Student: The target is a Mycobacterium glyoxalase: MLTHSLLELTLLVNDVEESAAFSRAIGIALFNDDPQGRPQSADGHIGKTSTVLQLFPAGNRPTTRVQLGFRVTDVATVAAELTRLGIEYEIPGVRRLRTRDPNGNRVHLTDVIG

The starting nanobody, numbered sequentially along its chain, is: QVQLVETGGGLVQAGGSLRLSCAASGNTLSGYTMGWFRQAPGKQRELVAAIYTDGDTVYADSVKGRFTISRDNTKGSVYLQMNSLKPEDTAVYYCAANRVYRGGYGTTYWGRGTQVTVSS

The two are predicted to dock like this:
């Protein structure tokens, strides 16, 4: 197998802080770039993997259009966090949650292992 | 305000070890997710290791098994133990501290960096 894993995922976003708050709500910790640098971005590992999520300002470019699925430890914990932040979501079934990131991309979550 | 200072960088031969330290005066860092980044000349900054508020750790594949991140919340210190160093580990290493406030917004503080040079 030539391809082994996803090394990094970069999303072009309208507002890095808004997208970072969403990412943190689903359990992805991010570090904001140095405020003296431009453009400002945010980076962090996805879960316990070595895959890095990078949020980068779109500027003149279109924002990234994608649908993402994540396995999380506990969808109820994520739901509580989204509620606290005023972010809408749906519970389509047991151990499943659907929401949208700040740029309108669909995000599907499950806490089913395996 | 959090001011981070990295120490422990230097010149080391391949196969050697270094321990980087990062400290903030007047802050225990206990509410912060801590990370080490590195940047070599002409390359993009790389997130090397992170330690979360609950103590969980994550590493880049390039350093897994060789580097260990740890924290001492009583001293407000974060460490990066670097073993089996390779010339490819040569970079400026930066400490970062991130705290999330209500509303989900985060603030990240950065250190000035410390040079690590690994000679073959």
């Amino acid at each position: 197998m030539l391809t082994h894993s996803l090394l990094e995922l970069t999303l072009l976003v309208n507002d890095v802080e808004e997208s970072a708050a969403f990412s943190r709500a689903i359990g992805i910790a991010l570090f904001n770039d140095d405020p003296q640098g431009r453009p400002q971005s945010a980076d962090g590992h996805i879960g316990k993997t070595s895959t890095v999520l990078q949020l980068f300002p779109a500027g003149n470019r279109p924002t990234t259009r994608v649908q993402l699925g994540f396995r999380v430890t506990d969808v109820a914990t994520v739901a509580a966090e989204l509620t606290r932040l005023g972010i809408e979501y749906e519970i389509p079934g047991v151990r499943r949650l659907r929401t949208r990131d700040p740029n309108g991309n669909r995000v599907h979550l499950t806490d089913v292992i395996g | 305000q959090v001011q981070l200072v990295e120490t422990g960088g230097g010149l080391v031969q391949a196969g050697g070890s270094l321990r980087l330290s990062c400290a903030a005066s007047g802050n225990t860092l206990s509410g912060y997710t801590m990370g080490w980044f590195r940047q070599a000349p002409g390359k993009q900054r790389e997130l090397v290791a992170a330690i979360y508020t609950d103590g969980d750790t994550v590493y880049a594949d390039s350093v897994k098994g060789r580097f260990t991140i740890s924290r001492d919340n009583t001293k407000g210190s974060v460490y990066l133990q670097m073993n089996s160093l390779k010339p490819e580990d040569t970079a400026v290493y930066y400490c970062a501290a991130n705290r999330v406030y209500r509303g989900g917004y985060g603030t990240t503080y950065w250190g000035r960096g410390t040079q690590v040079t690994v000679s073959s």

Tutor: Every structure and binding outcome here comes from computation rather than experiment.

Student: The first candidate changes the binder with M34S and Y52F. M34 grazes target F31, and Y52 rests on target A29. What happens?

Tutor: It comes out far behind in the prediction, with no reliable placement on the target. Position 34 usually faces a nanobody's core, so serine may undermine the fold. The starting sequence remains the working design.

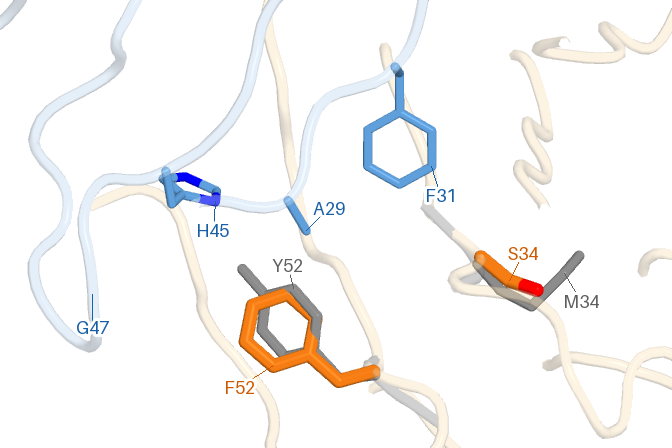
M34S and Y52F are overlaid on the earlier pose, old side chains gray and new ones orange, with target A29, F31, H45 and G47 blue. In every panel, a dashed line is a polar contact in that particular model; the description keeps to bonds found in a majority of the models.

Student: What about Y52I with N98D? Y52 touches target A29, and N98 target F31.

Tutor: The calculation strongly disfavors them and settles on no pose. A charge beside that phenyl ring may be costly, though either change could be responsible.

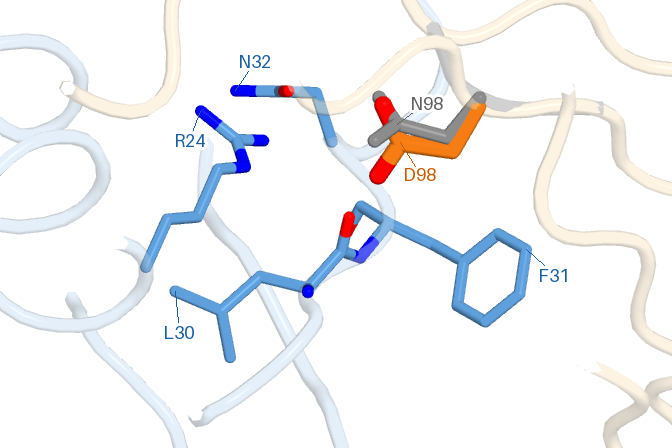
N98D is overlaid near target L30, F31 and N32.

Student: And G35R with V58I? G35 skims target F31, while V58 lies against target H45 and K48.

Tutor: These are predicted to be very harmful, leaving the docking uncertain. Arginine may not fit where glycine sits.

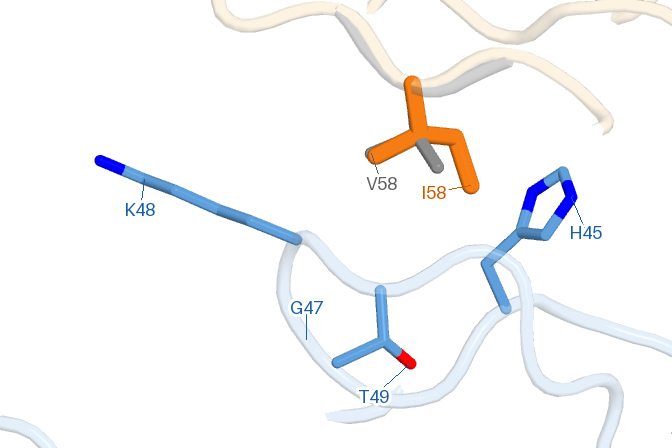
V58I is overlaid beside target H45 and K48.

Student: Next are Y52N and T108S. Y52 meets target A29; T108 contacts target F31 and N32, hydrogen-bonding to the latter's backbone.

Tutor: The pair falls far behind, without a trustworthy complex. Serine keeps the hydroxyl, but both changes trim carbon surface, plausibly loosening the packing.

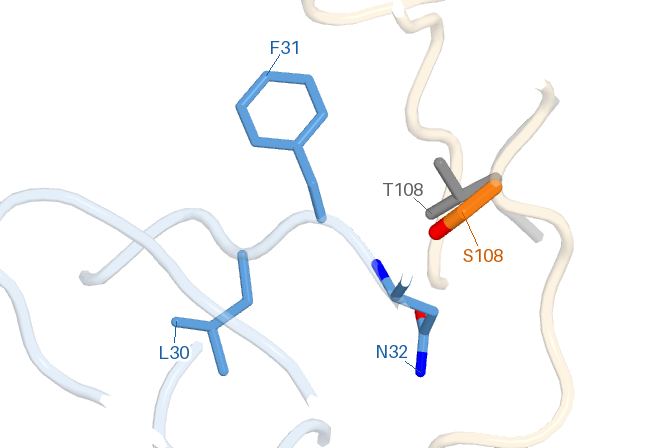
T108S is overlaid by target F31 and N32.

Student: How do T33A and Y105G fare? T33 leans on target F31, and Y105 on target E17.

Tutor: They are heavily disfavored, and no clear binding mode emerges. Alanine may leave target F31 less covered, while glycine could slacken the binder's CDR3 loop.

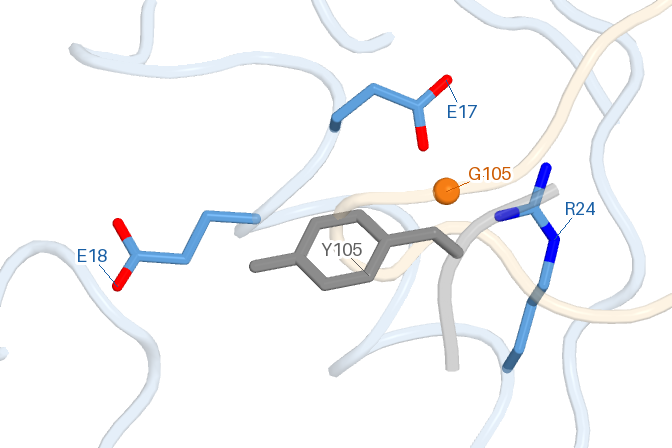
Y105G is overlaid near target E17, E18 and R24.

Student: Take A50L with G103D. A50 sits against target F31, and G103 brushes target R84 and L85.

Tutor: That candidate lands far behind, its position unresolved. Leucine may crowd the ring, or the loop may need glycine's flexibility.

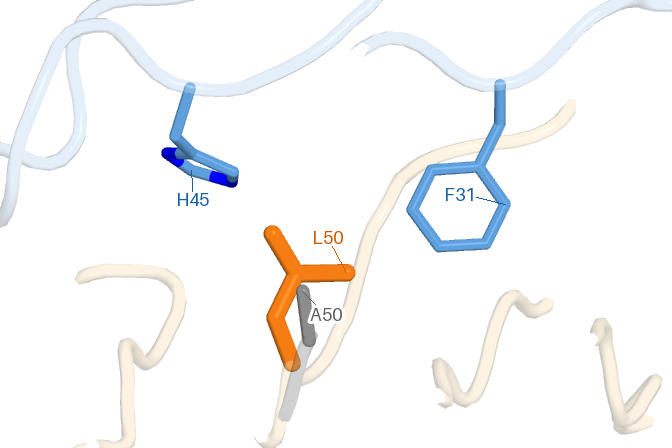
A50L is shown with target F31 and H45.

Student: What of T33F and G104W? T33 contacts target F31, and G104's backbone hydrogen-bonds to target R24.

Tutor: The predicted harm is large, with no dependable pose. Two bulky rings probably exceed the available room.

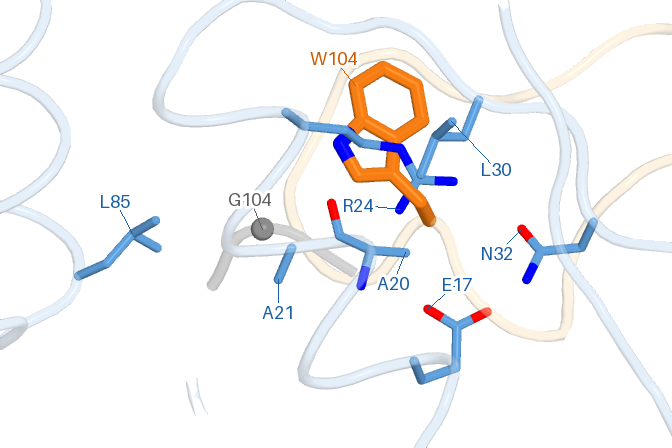
G104W is overlaid among target A20, A21 and R24.

Student: Still on the starting sequence, what about N98L and R102P? N98 rests on target F31, and R102 just reaches target R84.

Tutor: This comes out far ahead and becomes the working design. L98 spreads across target A29, L30 and F31, while P102 only grazes target R84. Binder Y52 gains a hydrogen bond to the backbone of target G47, and binder L47 loses contact with target F31. Leucine likely suits this nonpolar patch better than an amide, although proline could also contribute by stiffening the loop.

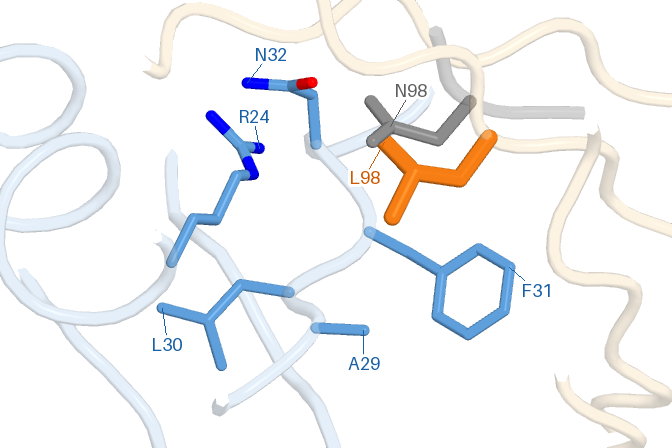
N98L is shown with target A29, L30 and F31.

Student: Now M34Y and L98W? M34 skims target F31, and L98 covers target A29, L30 and F31.

Tutor: The calculation puts them far behind and cannot place the binder reliably. Tryptophan may be too large for the patch, or tyrosine for the binder's core.

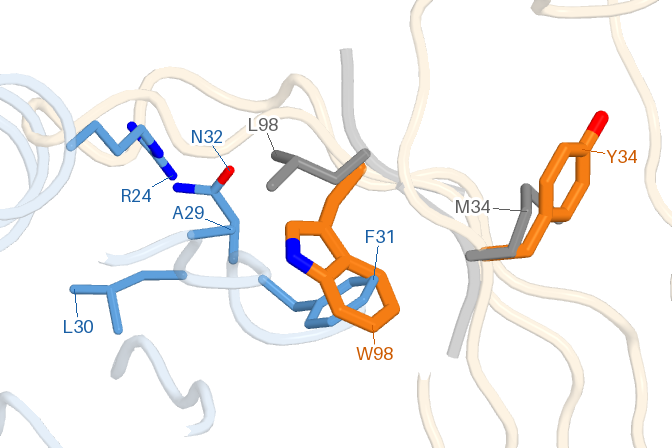
L98W and M34Y are overlaid near target A29, L30 and F31.

Student: Consider L98R with G106S. L98 covers that same patch, and G106's backbone hydrogen-bonds to target E17.

Tutor: They are strongly disfavored, with no convincing arrangement. Arginine would bring charge onto nonpolar surface near the positive target R24, a plausible penalty.

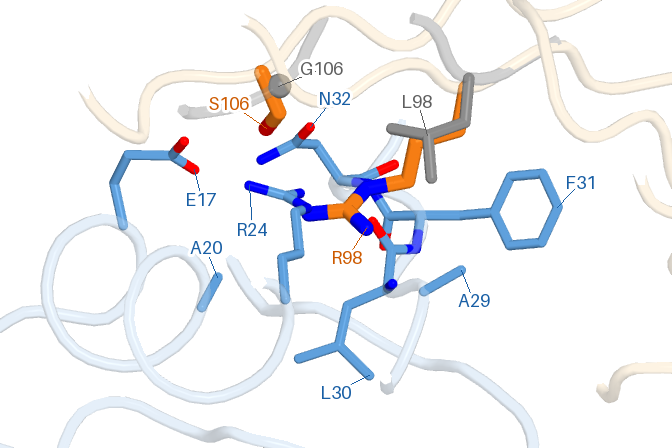
L98R and G106S are overlaid near target E17, R24 and F31.

Student: And A96M with L98Y? Both old residues touch target F31, and L98 also reaches target A29 and L30.

Tutor: This pair is predicted to be very harmful, and its pose is uncertain. Enlarging two side chains around one ring may overfill the space.

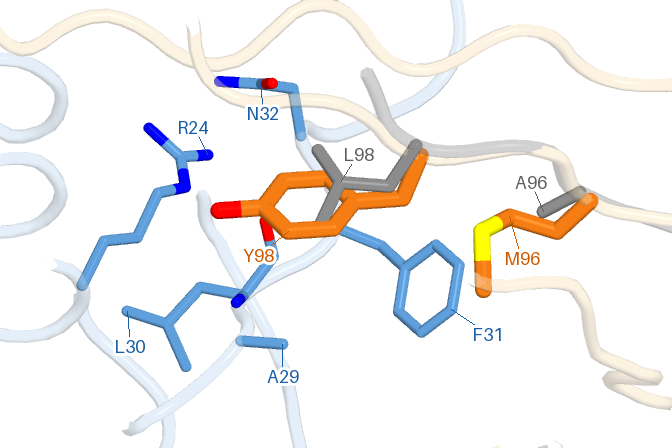
L98Y and A96M are overlaid around target L30 and F31.

Student: What about Y52Q and Y105H? Y52 touches target A29 and bonds to the backbone of target G47; Y105 lies on target E17 and A21.

Tutor: They come out behind. Q52 makes no lasting contact, and H105 only brushes target E17, A21 and R24. Losing Y52's packing and hydrogen bond is a likely cause, though the two effects cannot be separated.

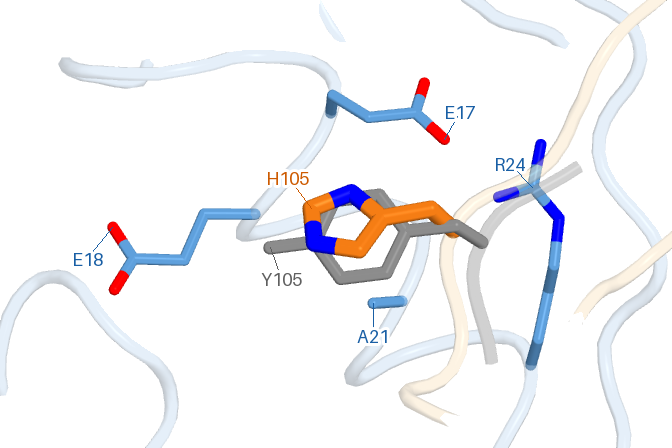
Y105H is shown with target E17, A21 and R24.

Student: Next come D56Y and V100D. D56 lies against target K48 in a salt bridge, and V100 rests on target R24.

Tutor: The calculation heavily disfavors them, yielding no credible complex. Tyrosine cannot keep the salt bridge, and although aspartate could pair with arginine, this spot may need valine's nonpolar surface.

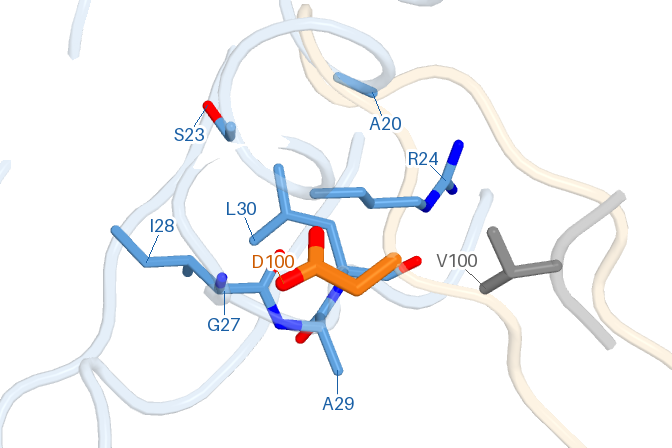
V100D is overlaid near target R24 and A29.

Student: How about Y59L with Y105E? Y59 grazes target H45 and S50, and Y105 contacts target E17 and A21.

Tutor: This candidate is favored and becomes the working design. L59 just reaches target S50, and E105 target A21 and R24. Elsewhere, binder R45 gains a salt bridge to target D43, P102 settles against target R84, and G103's backbone bonds to target E81, while G106 loses its bond to target E17. The new side chains' light contacts explain little; glutamate's attraction to target R24 or a shifted loop might contribute.

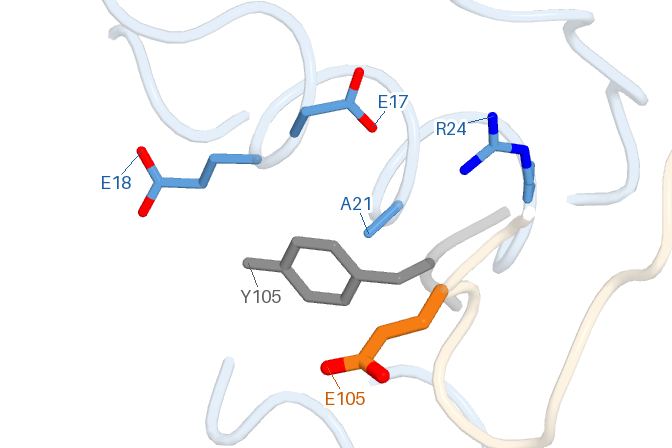
Y105E is shown with target E17, A21 and R24.

Student: From there, T33P and L59I? T33 leans on target F31, and L59 skims target S50.

Tutor: They fall far behind, with no secure placement. Proline may distort the binder's backbone beside that ring.

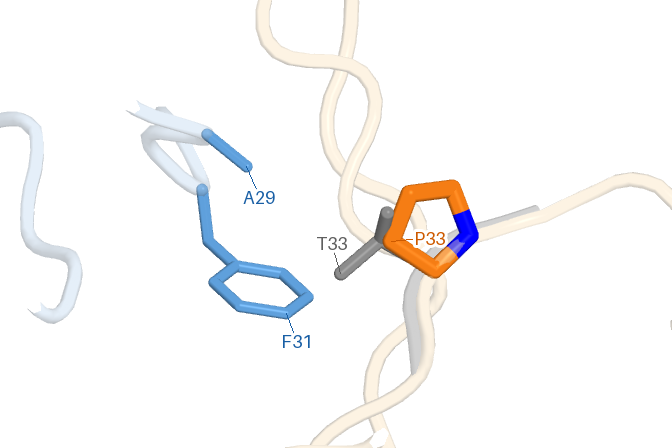
T33P is overlaid beside target A29 and F31.

Student: What do D56S and V58W do? Both old residues contact target K48, and V58 also meets target H45.

Tutor: They are predicted to do substantial harm, leaving the binding mode unclear. Serine removes a charge that complements lysine, and tryptophan may be too bulky.

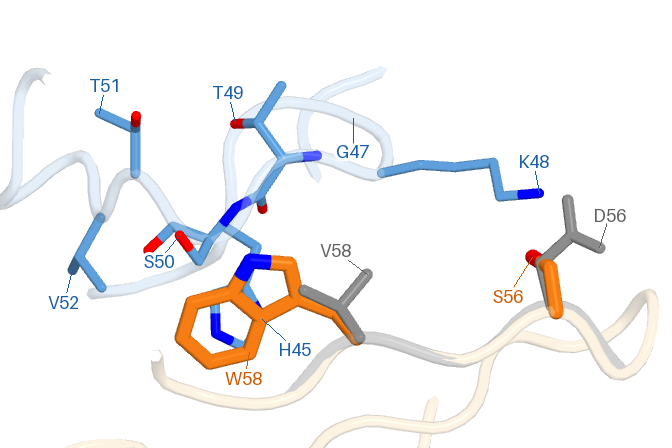
V58W and D56S are overlaid near target H45 and K48.

Student: And T107Y with T108F? T107 brushes target N32; T108 touches target F31 and N32, with hydrogen bonds to the latter's backbone and side chain.

Tutor: The pair is strongly disfavored and lacks a reliable pose. Phenylalanine has no hydroxyl for hydrogen bonding, and the added rings may clash.

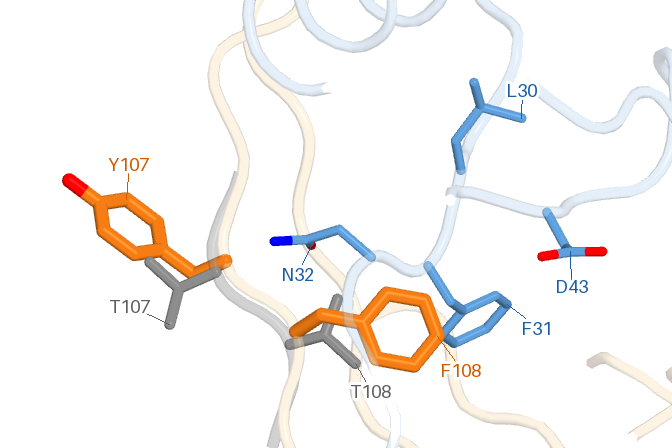
T108F and T107Y are overlaid near target F31 and N32.

Student: Which design is best overall?

Tutor: The one carrying Y59L, N98L, R102P and Y105E, which has a confidently modelled interface and comes out far ahead of the start in the prediction: QVQLVETGGGLVQAGGSLRLSCAASGNTLSGYTMGWFRQAPGKQRELVAAIYTDGDTVLADSVKGRFTISRDNTKGSVYLQMNSLKPEDTAVYYCAALRVYPGGEGTTYWGRGTQVTVSS

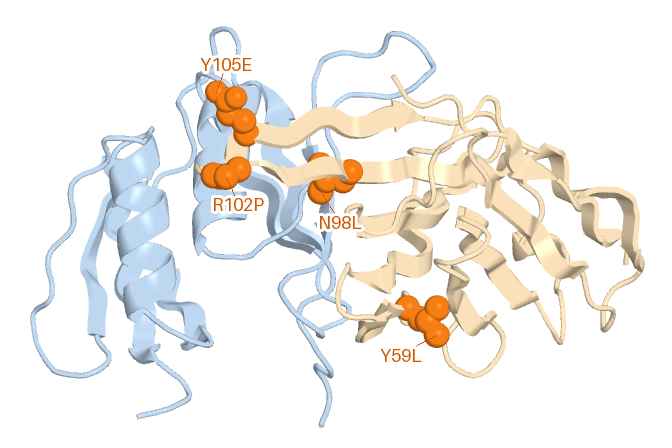
The final complex shows the target pale blue and the binder pale orange, with the changed side chains as orange spheres.

Student: So what does this target want from a binder?

Tutor: The predictions favor a snug, mostly nonpolar cradle for target F31, formed by binder T33, F37, A96, L98 and T108. Position 98 does best with leucine, which also reaches target A29 and L30. Nearby, binder L47 and V58 cover target H45, while V100 and P102 offer nonpolar surface to target R24 and R84.

Around this, they favor matched polar groups. Binder Y52 hydrogen-bonds to target G47, T108 and W110 to target N32, and D61 to target S50. Binder R45 pairs with target D34 and D43, D56 lies by target K48, and the backbones of G103 and G104 bond to target E81 and R24.

The lightly engaged binder positions 59 and 105 accept leucine and glutamate. Candidates that add large side chains or charge around target F31, replace binder Y52 or T108, or fill in the CDR3 glycines are disfavored. Since every change comes paired with another, these single-position preferences remain inferences.